The target is an EthD domain-containing protein from Alphaproteobacteria. Its binding site spans a helical stretch, a loop and the adjoining strand, mixing aromatic side chains with charged and polar ones.

Target sequence: MVRISILYPARAGARFDVDYYINRHVPLALEYLGDAIEGFSVDLGSQRPHWPEPAFLAMAHYLCESLEAFEVAYRPHAQALQGDVTNYTDIEPRYQISDVAFQTS

Starting design, an 80-residue minibinder: MENLSPEEIVDLMIEAHAEGASSLELFELAEQLREAAKEQGLSKSEIHDLFVERNKDNPEALTSSLGFAVMIAFSSDADQ

Backbone model:
Amino acid sequence: MVRISILYPARAGARFDVDYYINRHVPLALEYLGDAIEGFSVDLGSQRPHWPEPAFLAMAHYLCESLEAFEVAYRPHAQALQGDVTNYTDIEPRYQISDVAFQTS
Amino acid sequence: MENLSPEEIVDLMIEAHAEGASSLELFELAEQLREAAKEQGLSKSEIHDLFVERNKDNPEALTSSLGFAVMIAFSSDADQ
């Protein structure tokens, strides 16, 4: 299986509307990608006493059987999903494709 | 009169990205690139090599919205 990660780097003064992202953008993406998504998570960068500031404000992780399964599902909705990005952030995301080497559950 | 070559579209995408173009604009240009590449018989591999070459001094662009747009636009060309 592969994981497609969308990483939003922390930047001073950046706008990231968490409520819109979680309540509007994420549900839209999950609806559009449908059965291609075997698992999904969003992590928000956590500020902790005596720890460095988070490198990423947010991270989304899509678990798919393959990269092709993700790409085929994403392509018909790419303009709608990418057009929605400005509604929640001015951060340019970074992308990573990973092979799942070990996972519990 | 303004049928841009794949090379010209790649250069436009790189310039637009460097100037802060939205991810939507990059995806729209990536679709134009796919159509132009198809018209000239260029493969996905040839387009990938072109992007790597034109971004050799800034390879981080390949994991940004620029790289993602190209990856998605050409996702079905392996079956051609």
């Amino acid at each position: 299986m592969v994981r497609i990660s969308i990483l939003y780097p922390a930047r001073a003064g950046a706008r990231f509307d968490v409520d819109y992202y979680i309540n509007r953008h994420v549900p839209l993406a999950l609806e559009y990608l449908g059965d291609a998504i075997e698992g999904f998570s969003v992590d928000l960068g956590s500020q902790r006493p005596h720890w460095p500031e988070p490198a990423f404000l947010a991270m989304a992780h899509y678990l798919c059987e393959s990269l092709e399964a993700f790409e085929v599902a994403y392509r018909p909705h790419a303009q709608a999903l990418q057009g929605d990005v400005t509604n929640y952030t001015d951060i340019e995301p970074r992308y990573q494709i990973s092979d799942v080497a070990f996972q519990t559950s | 009169m303004e049928n841009l070559s794949p090379e010209e579209i790649v250069d436009l995408m790189i310039e637009a990205h460097a100037e802060g173009a939205s991810s939507l604009e990059l995806f729209e240009l990536a679709e134009q690139l796919r159509e132009a590449a198809k018209e000239q018989g260029l493969s996905k591999s040839e387009i990938h090599d072109l992007f790597v070459e034109r971004n050799k001094d800034n390879p981080e662009a390949l994991t940004s919205s620029l790289g993602f747009a190209v990856m998605i636009a050409f996702s079905s060309d392996a079956d051609q």

All structures and effects on binding described here come from computer prediction, not laboratory measurement. Initially, the binder's second helix lies against target Ala78, Gln79 and Gln82, and its fifth against target Phe70, Glu71, Tyr74, Arg75 and Tyr95. Each variant alters the binder and is compared with the working design, the best so far.

Alanine in place of Ser75 is favored by the calculation. This loop residue keeps its contact with target Glu71 and adds target Arg75, while binder Met71 also reaches that glutamate. A methyl group may fit against these long side chains better than a hydroxyl does. Ala75 enters the working design.

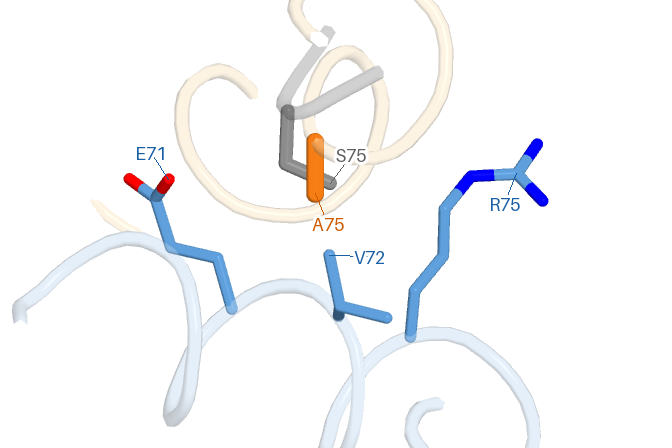
Alanine in place of Ser75, with the old side chain gray, the new one orange, and target Glu71, Val72 and Arg75 blue. These views use one predicted model apiece and draw its polar contacts as dashes; the text follows the consensus of the predictions, so the two can differ.

Methionine in place of Phe27, with isoleucine in place of Leu66, makes little difference and is not kept. Methionine covers target Ala78 and Gln82 as the ring did, suggesting that aromaticity is dispensable here. Leu66 only grazed target Glu92, so little is lost when isoleucine makes no lasting contact.

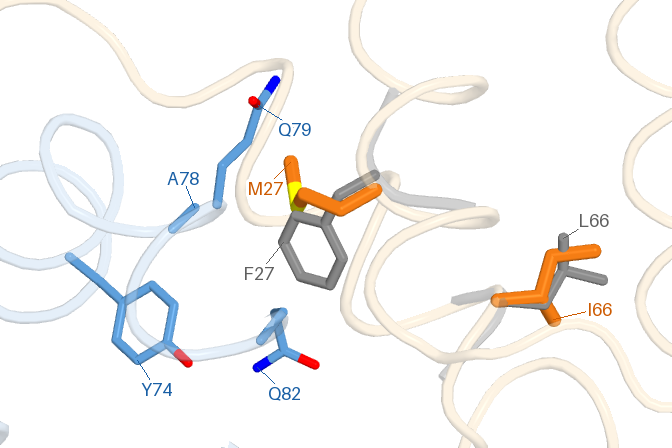
Methionine in place of Phe27 and isoleucine in place of Leu66, with target Tyr74, Ala78, Gln79 and Gln82.

The calculation is also indifferent to valine in place of Phe27 plus lysine in place of Arg34, and neither is retained. Valine still meets target Ala78 and Gln82 and adds Gln79. Lysine loses the arginine's packing against target Arg75 but leaves a positive charge beside it.

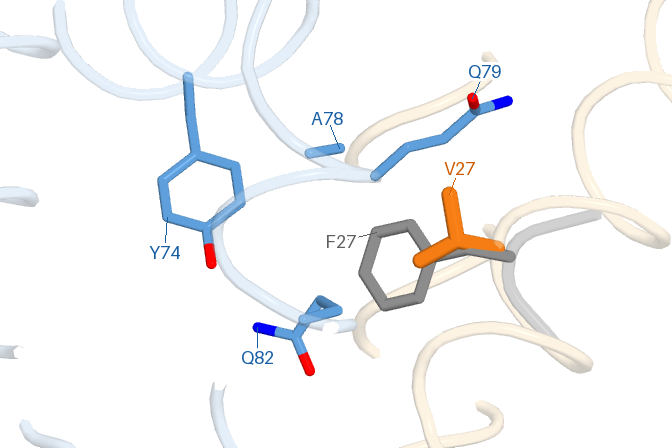
Valine in place of Phe27, near target Tyr74, Ala78, Gln79 and Gln82.

Lysine in place of Leu66, with glutamate in place of Ala75, is strongly disfavored. Lys66 has no stable partner. Glu75 touches target Arg75 but no longer Glu71, and binder Ala73 loses its backbone hydrogen bond to that arginine. A bulky acid may sit poorly near the target's glutamate, though the substitutions cannot be separated.

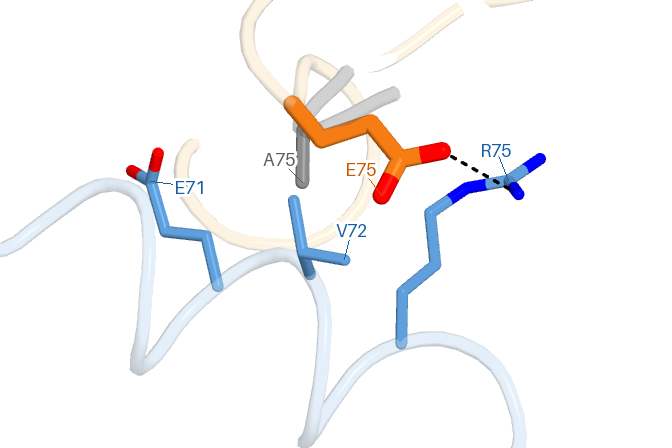
Glutamate in place of Ala75, beside target Glu71, Val72 and Arg75.

Proline in place of Ser23, together with arginine in place of Lys44, is favored, and both are carried forward. Early in the second helix, where proline is generally tolerated, a hydrogen bond to target Gln82 gives way to packing against Gln82 and Val85. Arg44, in the third helix, preserves the salt bridge to target Glu71. Either substitution could supply the gain.

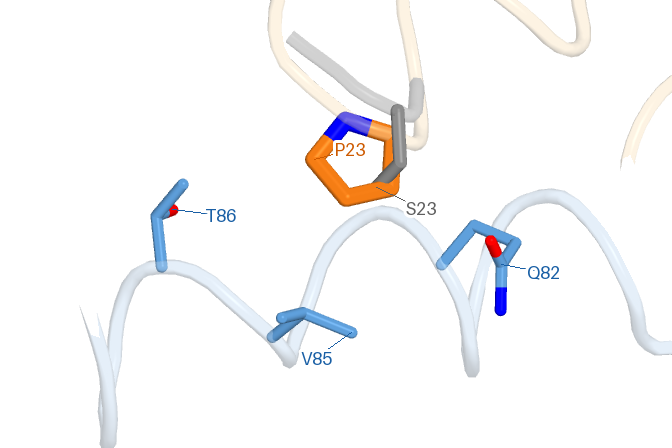
Proline in place of Ser23, with target Gln82, Val85 and Thr86.

The calculation heavily disfavors isoleucine in place of Phe68 combined with tryptophan in place of Ile72. Phe68 lay against target Phe70, Tyr74, Gln82 and Tyr95, of which isoleucine retains only Tyr95. Tryptophan reaches into the vacated area, but binder Met71 loses target Leu67 and Glu71. Moving the bulk along the fifth helix apparently upsets its fit.

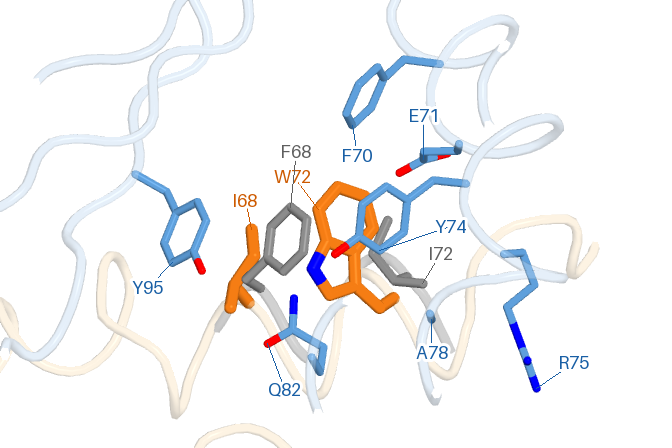
Tryptophan in place of Ile72 and isoleucine in place of Phe68, with target Phe70, Tyr74, Arg75 and Tyr95.

Lysine in place of Glu28 leaves the prediction essentially unchanged and is set aside. Both side chains merely brush target Gln79 from the second helix, which probably explains why reversing the charge matters so little.

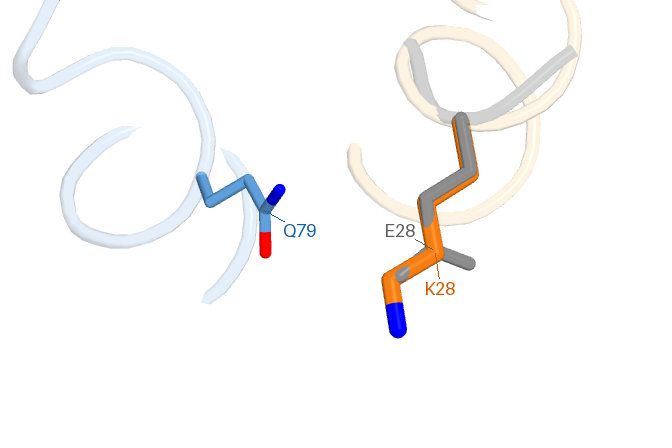
Lysine in place of Glu28, near target Gln79.

Lysine in place of Ala75 is strongly disfavored by the calculation. It touches target Glu68, Glu71 and Val72 but gives up Arg75, and no salt bridge appears despite the nearby acids. Since glutamate here also accompanied a large loss, size seems a likelier problem than the sign of the charge.

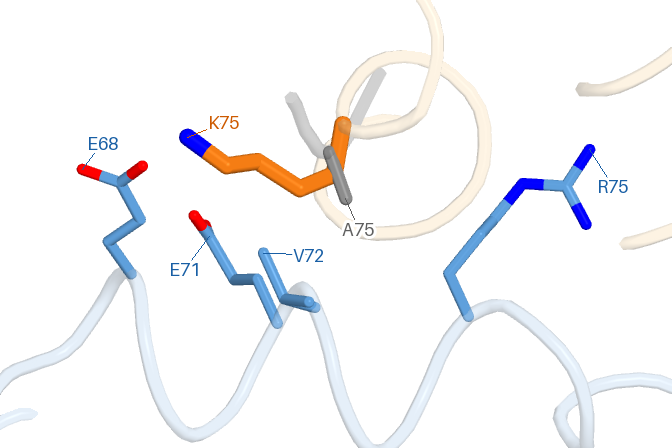
Lysine in place of Ala75, among target Glu68, Glu71, Val72 and Arg75.

Asparagine in place of Glu28, paired with glutamate in place of Arg44, is disfavored. Asn28 gains a hydrogen bond to target Gln79, and binder Asp77 pairs with target Arg75. However, the salt bridge from position 44 to target Glu71 disappears, as expected when an acid replaces a base, and this plausibly outweighs the gains.

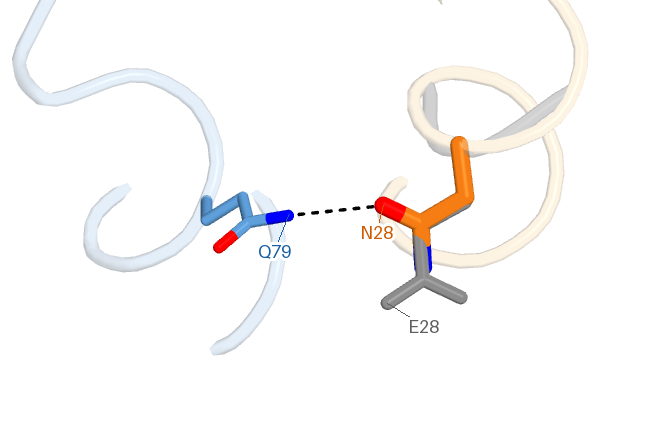
Asparagine in place of Glu28, beside target Gln79.

The calculation favors lysine in place of Glu28 when it comes with threonine in place of Ser65, and both join the working design. At the start of the fifth helix, threonine keeps the backbone hydrogen bond to target Glu92 and adds one from its side chain. Lys28 remains peripheral and was neutral alone, so threonine probably deserves the credit.

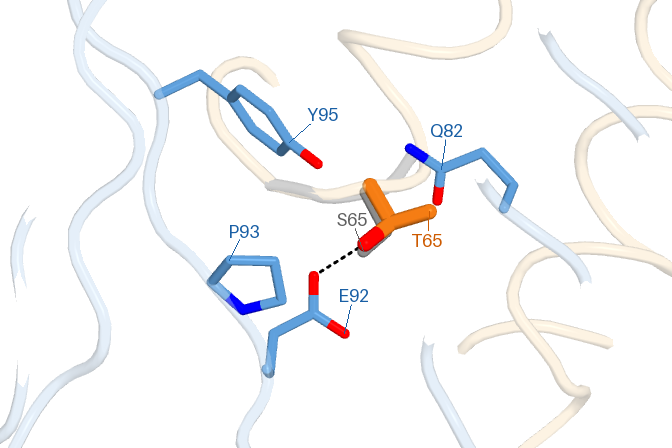
Threonine in place of Ser65, with target Gln82, Glu92, Pro93 and Tyr95.

Glutamate in place of Pro23, with aspartate in place of Glu31, is disfavored. Glu23 still meets target Gln82 and Val85, though it brings a charge to an uncharged patch. The shorter Asp31, in the same helix, trades a salt bridge with target Arg75 for a hydrogen bond to Gln79. Either change could be costly.

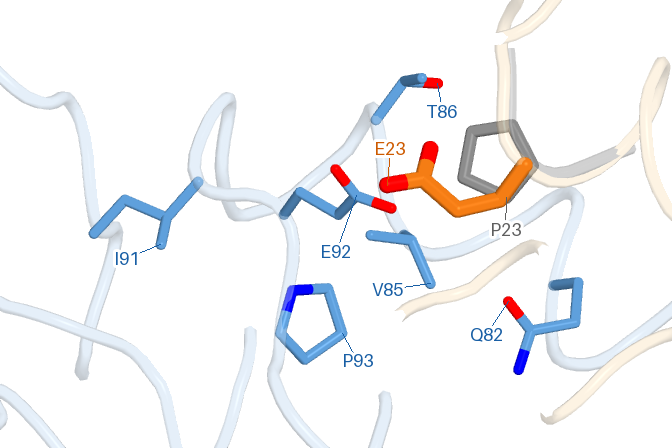
Glutamate in place of Pro23, with target Gln82, Val85, Thr86 and Glu92.

Histidine in place of Gln80 is neither favored nor disfavored, so glutamine stays. At the binder's C-terminus, neither residue engages the target consistently.

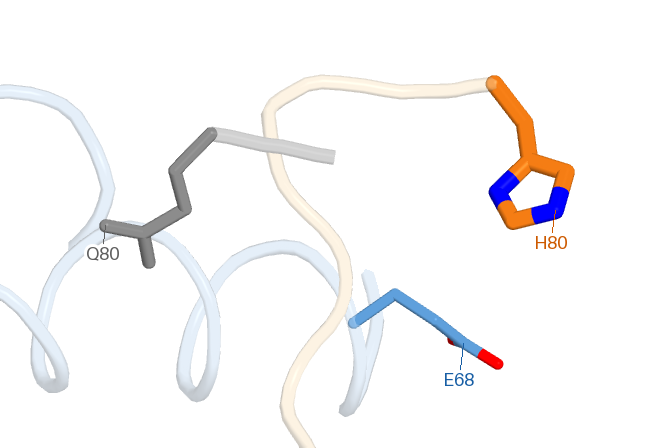
Histidine in place of Gln80, near target Glu68, with the old binder superimposed on the new pose.

Tryptophan in place of Phe68 is disfavored by the calculation. The larger ring keeps target Phe70, Tyr74 and Tyr95 and even reaches Ile4. Yet binder Met71 loses target Leu67 and Glu71, and binder Ala75 loses target Arg75. Extra bulk in one place seems to loosen the packing farther along.

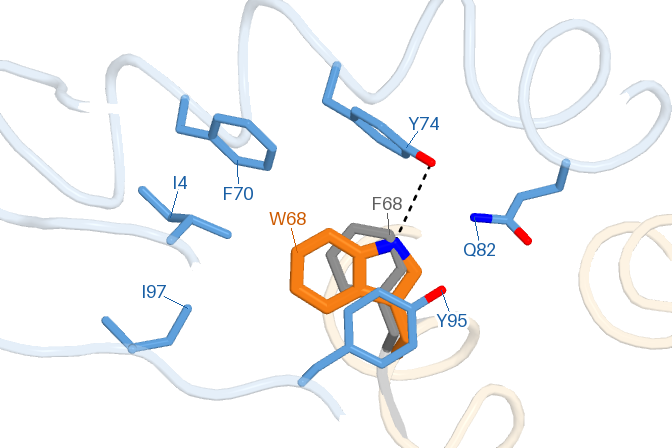
Tryptophan in place of Phe68, among target Ile4, Phe70, Tyr74 and Tyr95.

Histidine in place of Ile72, alongside serine in place of Ala73, is heavily disfavored. Histidine keeps target Glu71, Tyr74 and Arg75 and hydrogen-bonds to the arginine's backbone. Ser73, however, loses the backbone hydrogen bond that alanine made to that arginine, and binder Met71 again loses its partners. The new polar bond appears to be poor compensation.

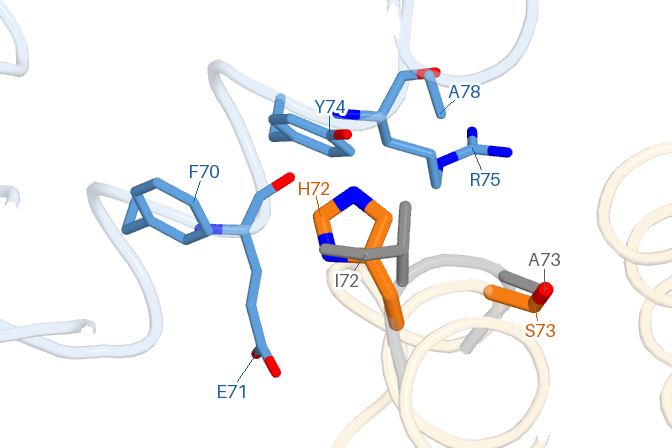
Histidine in place of Ile72 and serine in place of Ala73, with target Glu71, Tyr74 and Arg75.

The calculation disfavors glycine in place of both Ser22 and Ala75. Gly22 gives up a faint loop contact with target Thr86, and Gly75 scarcely reaches target Glu71 and Arg75. The missing methyl group may matter, as may the added flexibility in either loop.

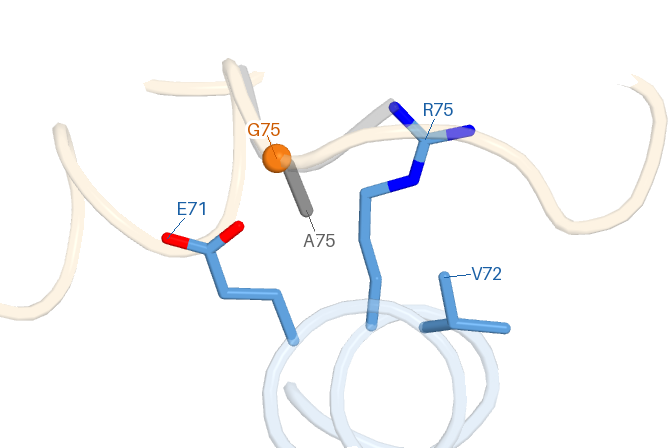
Glycine in place of Ala75, near target Glu71, Val72 and Arg75.

Aspartate in place of Glu60, with tyrosine in place of Ile72, is strongly disfavored. Asp60, in the fourth helix, turns packing against target Arg94 into a salt bridge. Tyrosine keeps target Arg75 but exchanges Glu71 and Tyr74 for Ala78, and binder Met71 is dislodged. Every ring tried at position 72 accompanies this loss, suggesting a poor fit, although none was tested alone.

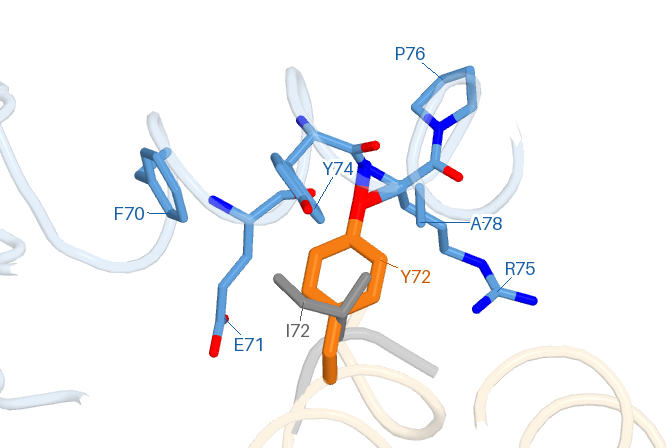
Tyrosine in place of Ile72, with target Glu71, Tyr74, Arg75 and Ala78.

Methionine in place of Phe27, now with leucine in place of Met71, comes out about even and is not adopted. Met27 again covers target Ala78 and Gln82, and leucine keeps target Leu67 and Glu71. Similar hydrophobic side chains appear interchangeable at these positions.

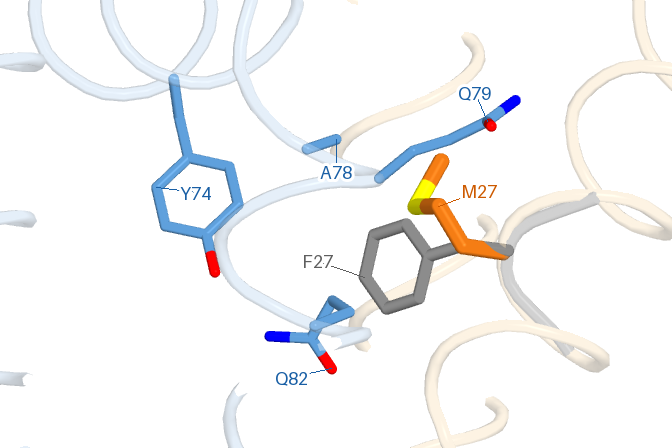
Methionine in place of Phe27, beside target Tyr74, Ala78, Gln79 and Gln82.

Leucine in place of Pro23, with glutamate in place of Gln80, is strongly disfavored by the calculation. Proline lay against target Gln82 and Val85, while Gln80 had no regular partner. The variant cannot be placed reliably on the target, so its contacts offer no explanation.

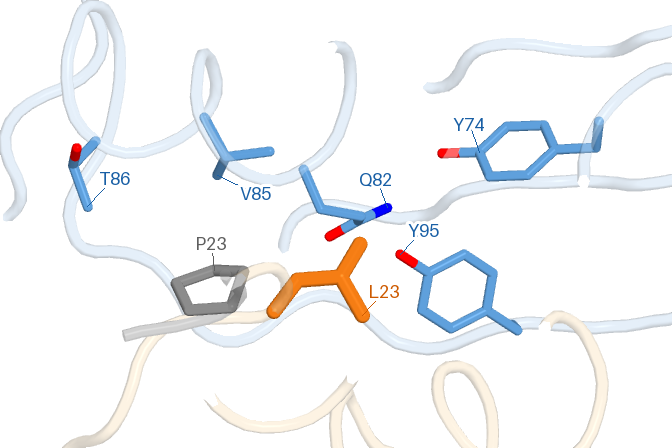
Leucine in place of Pro23, with target Gln82, Val85 and Thr86, the variant superimposed on the earlier design's pose.

The best design overall carries Pro23, Lys28, Arg44, Thr65 and Ala75. The calculation favors it greatly over the start and models its interface with confidence.

Final sequence: MENLSPEEIVDLMIEAHAEGASPLELFKLAEQLREAAKEQGLSRSEIHDLFVERNKDNPEALTSTLGFAVMIAFASDADQ

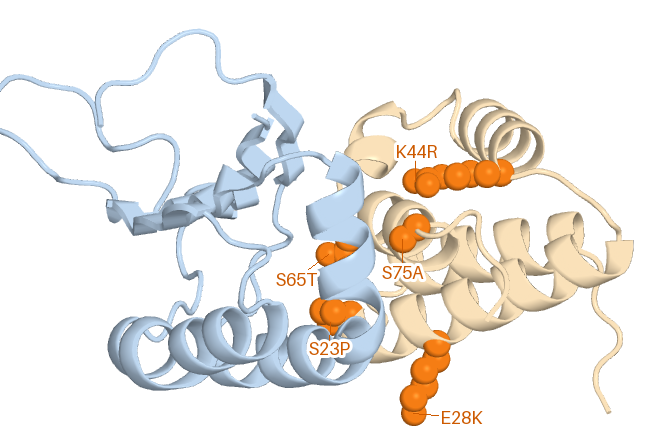
The final complex, with the target pale blue, the binder pale orange, and side chains that differ from the start as orange spheres.

Against this target, the predictions favor a closely fitted fifth helix. It needs phenylalanine at binder position 68 against target Phe70, Tyr74 and Tyr95, methionine or leucine at 71 against target Leu67, and isoleucine at 72 against target Tyr74 and Arg75. Alanine at 73 donates or accepts a backbone hydrogen bond with that arginine, and alanine suits position 75 just beyond the helix. On the second helix, the predictions support proline at 23 against target Val85, while 27 accepts several hydrophobic side chains.

Around this core, the favored design pairs binder Arg44 with target Glu71 and binder Glu31 with target Arg75. Binder His17 and Thr65 hydrogen-bond to target Glu92, and binder Thr63 bonds backbone to backbone with target Tyr95. The predictions argue against a larger ring at 68 and long charged side chains at 75, and, from combined substitutions only, against rings at 72, glycine at 75 and giving up the salt bridges at 31 and 44. A new contact is not expected to help if it unseats the packing around it.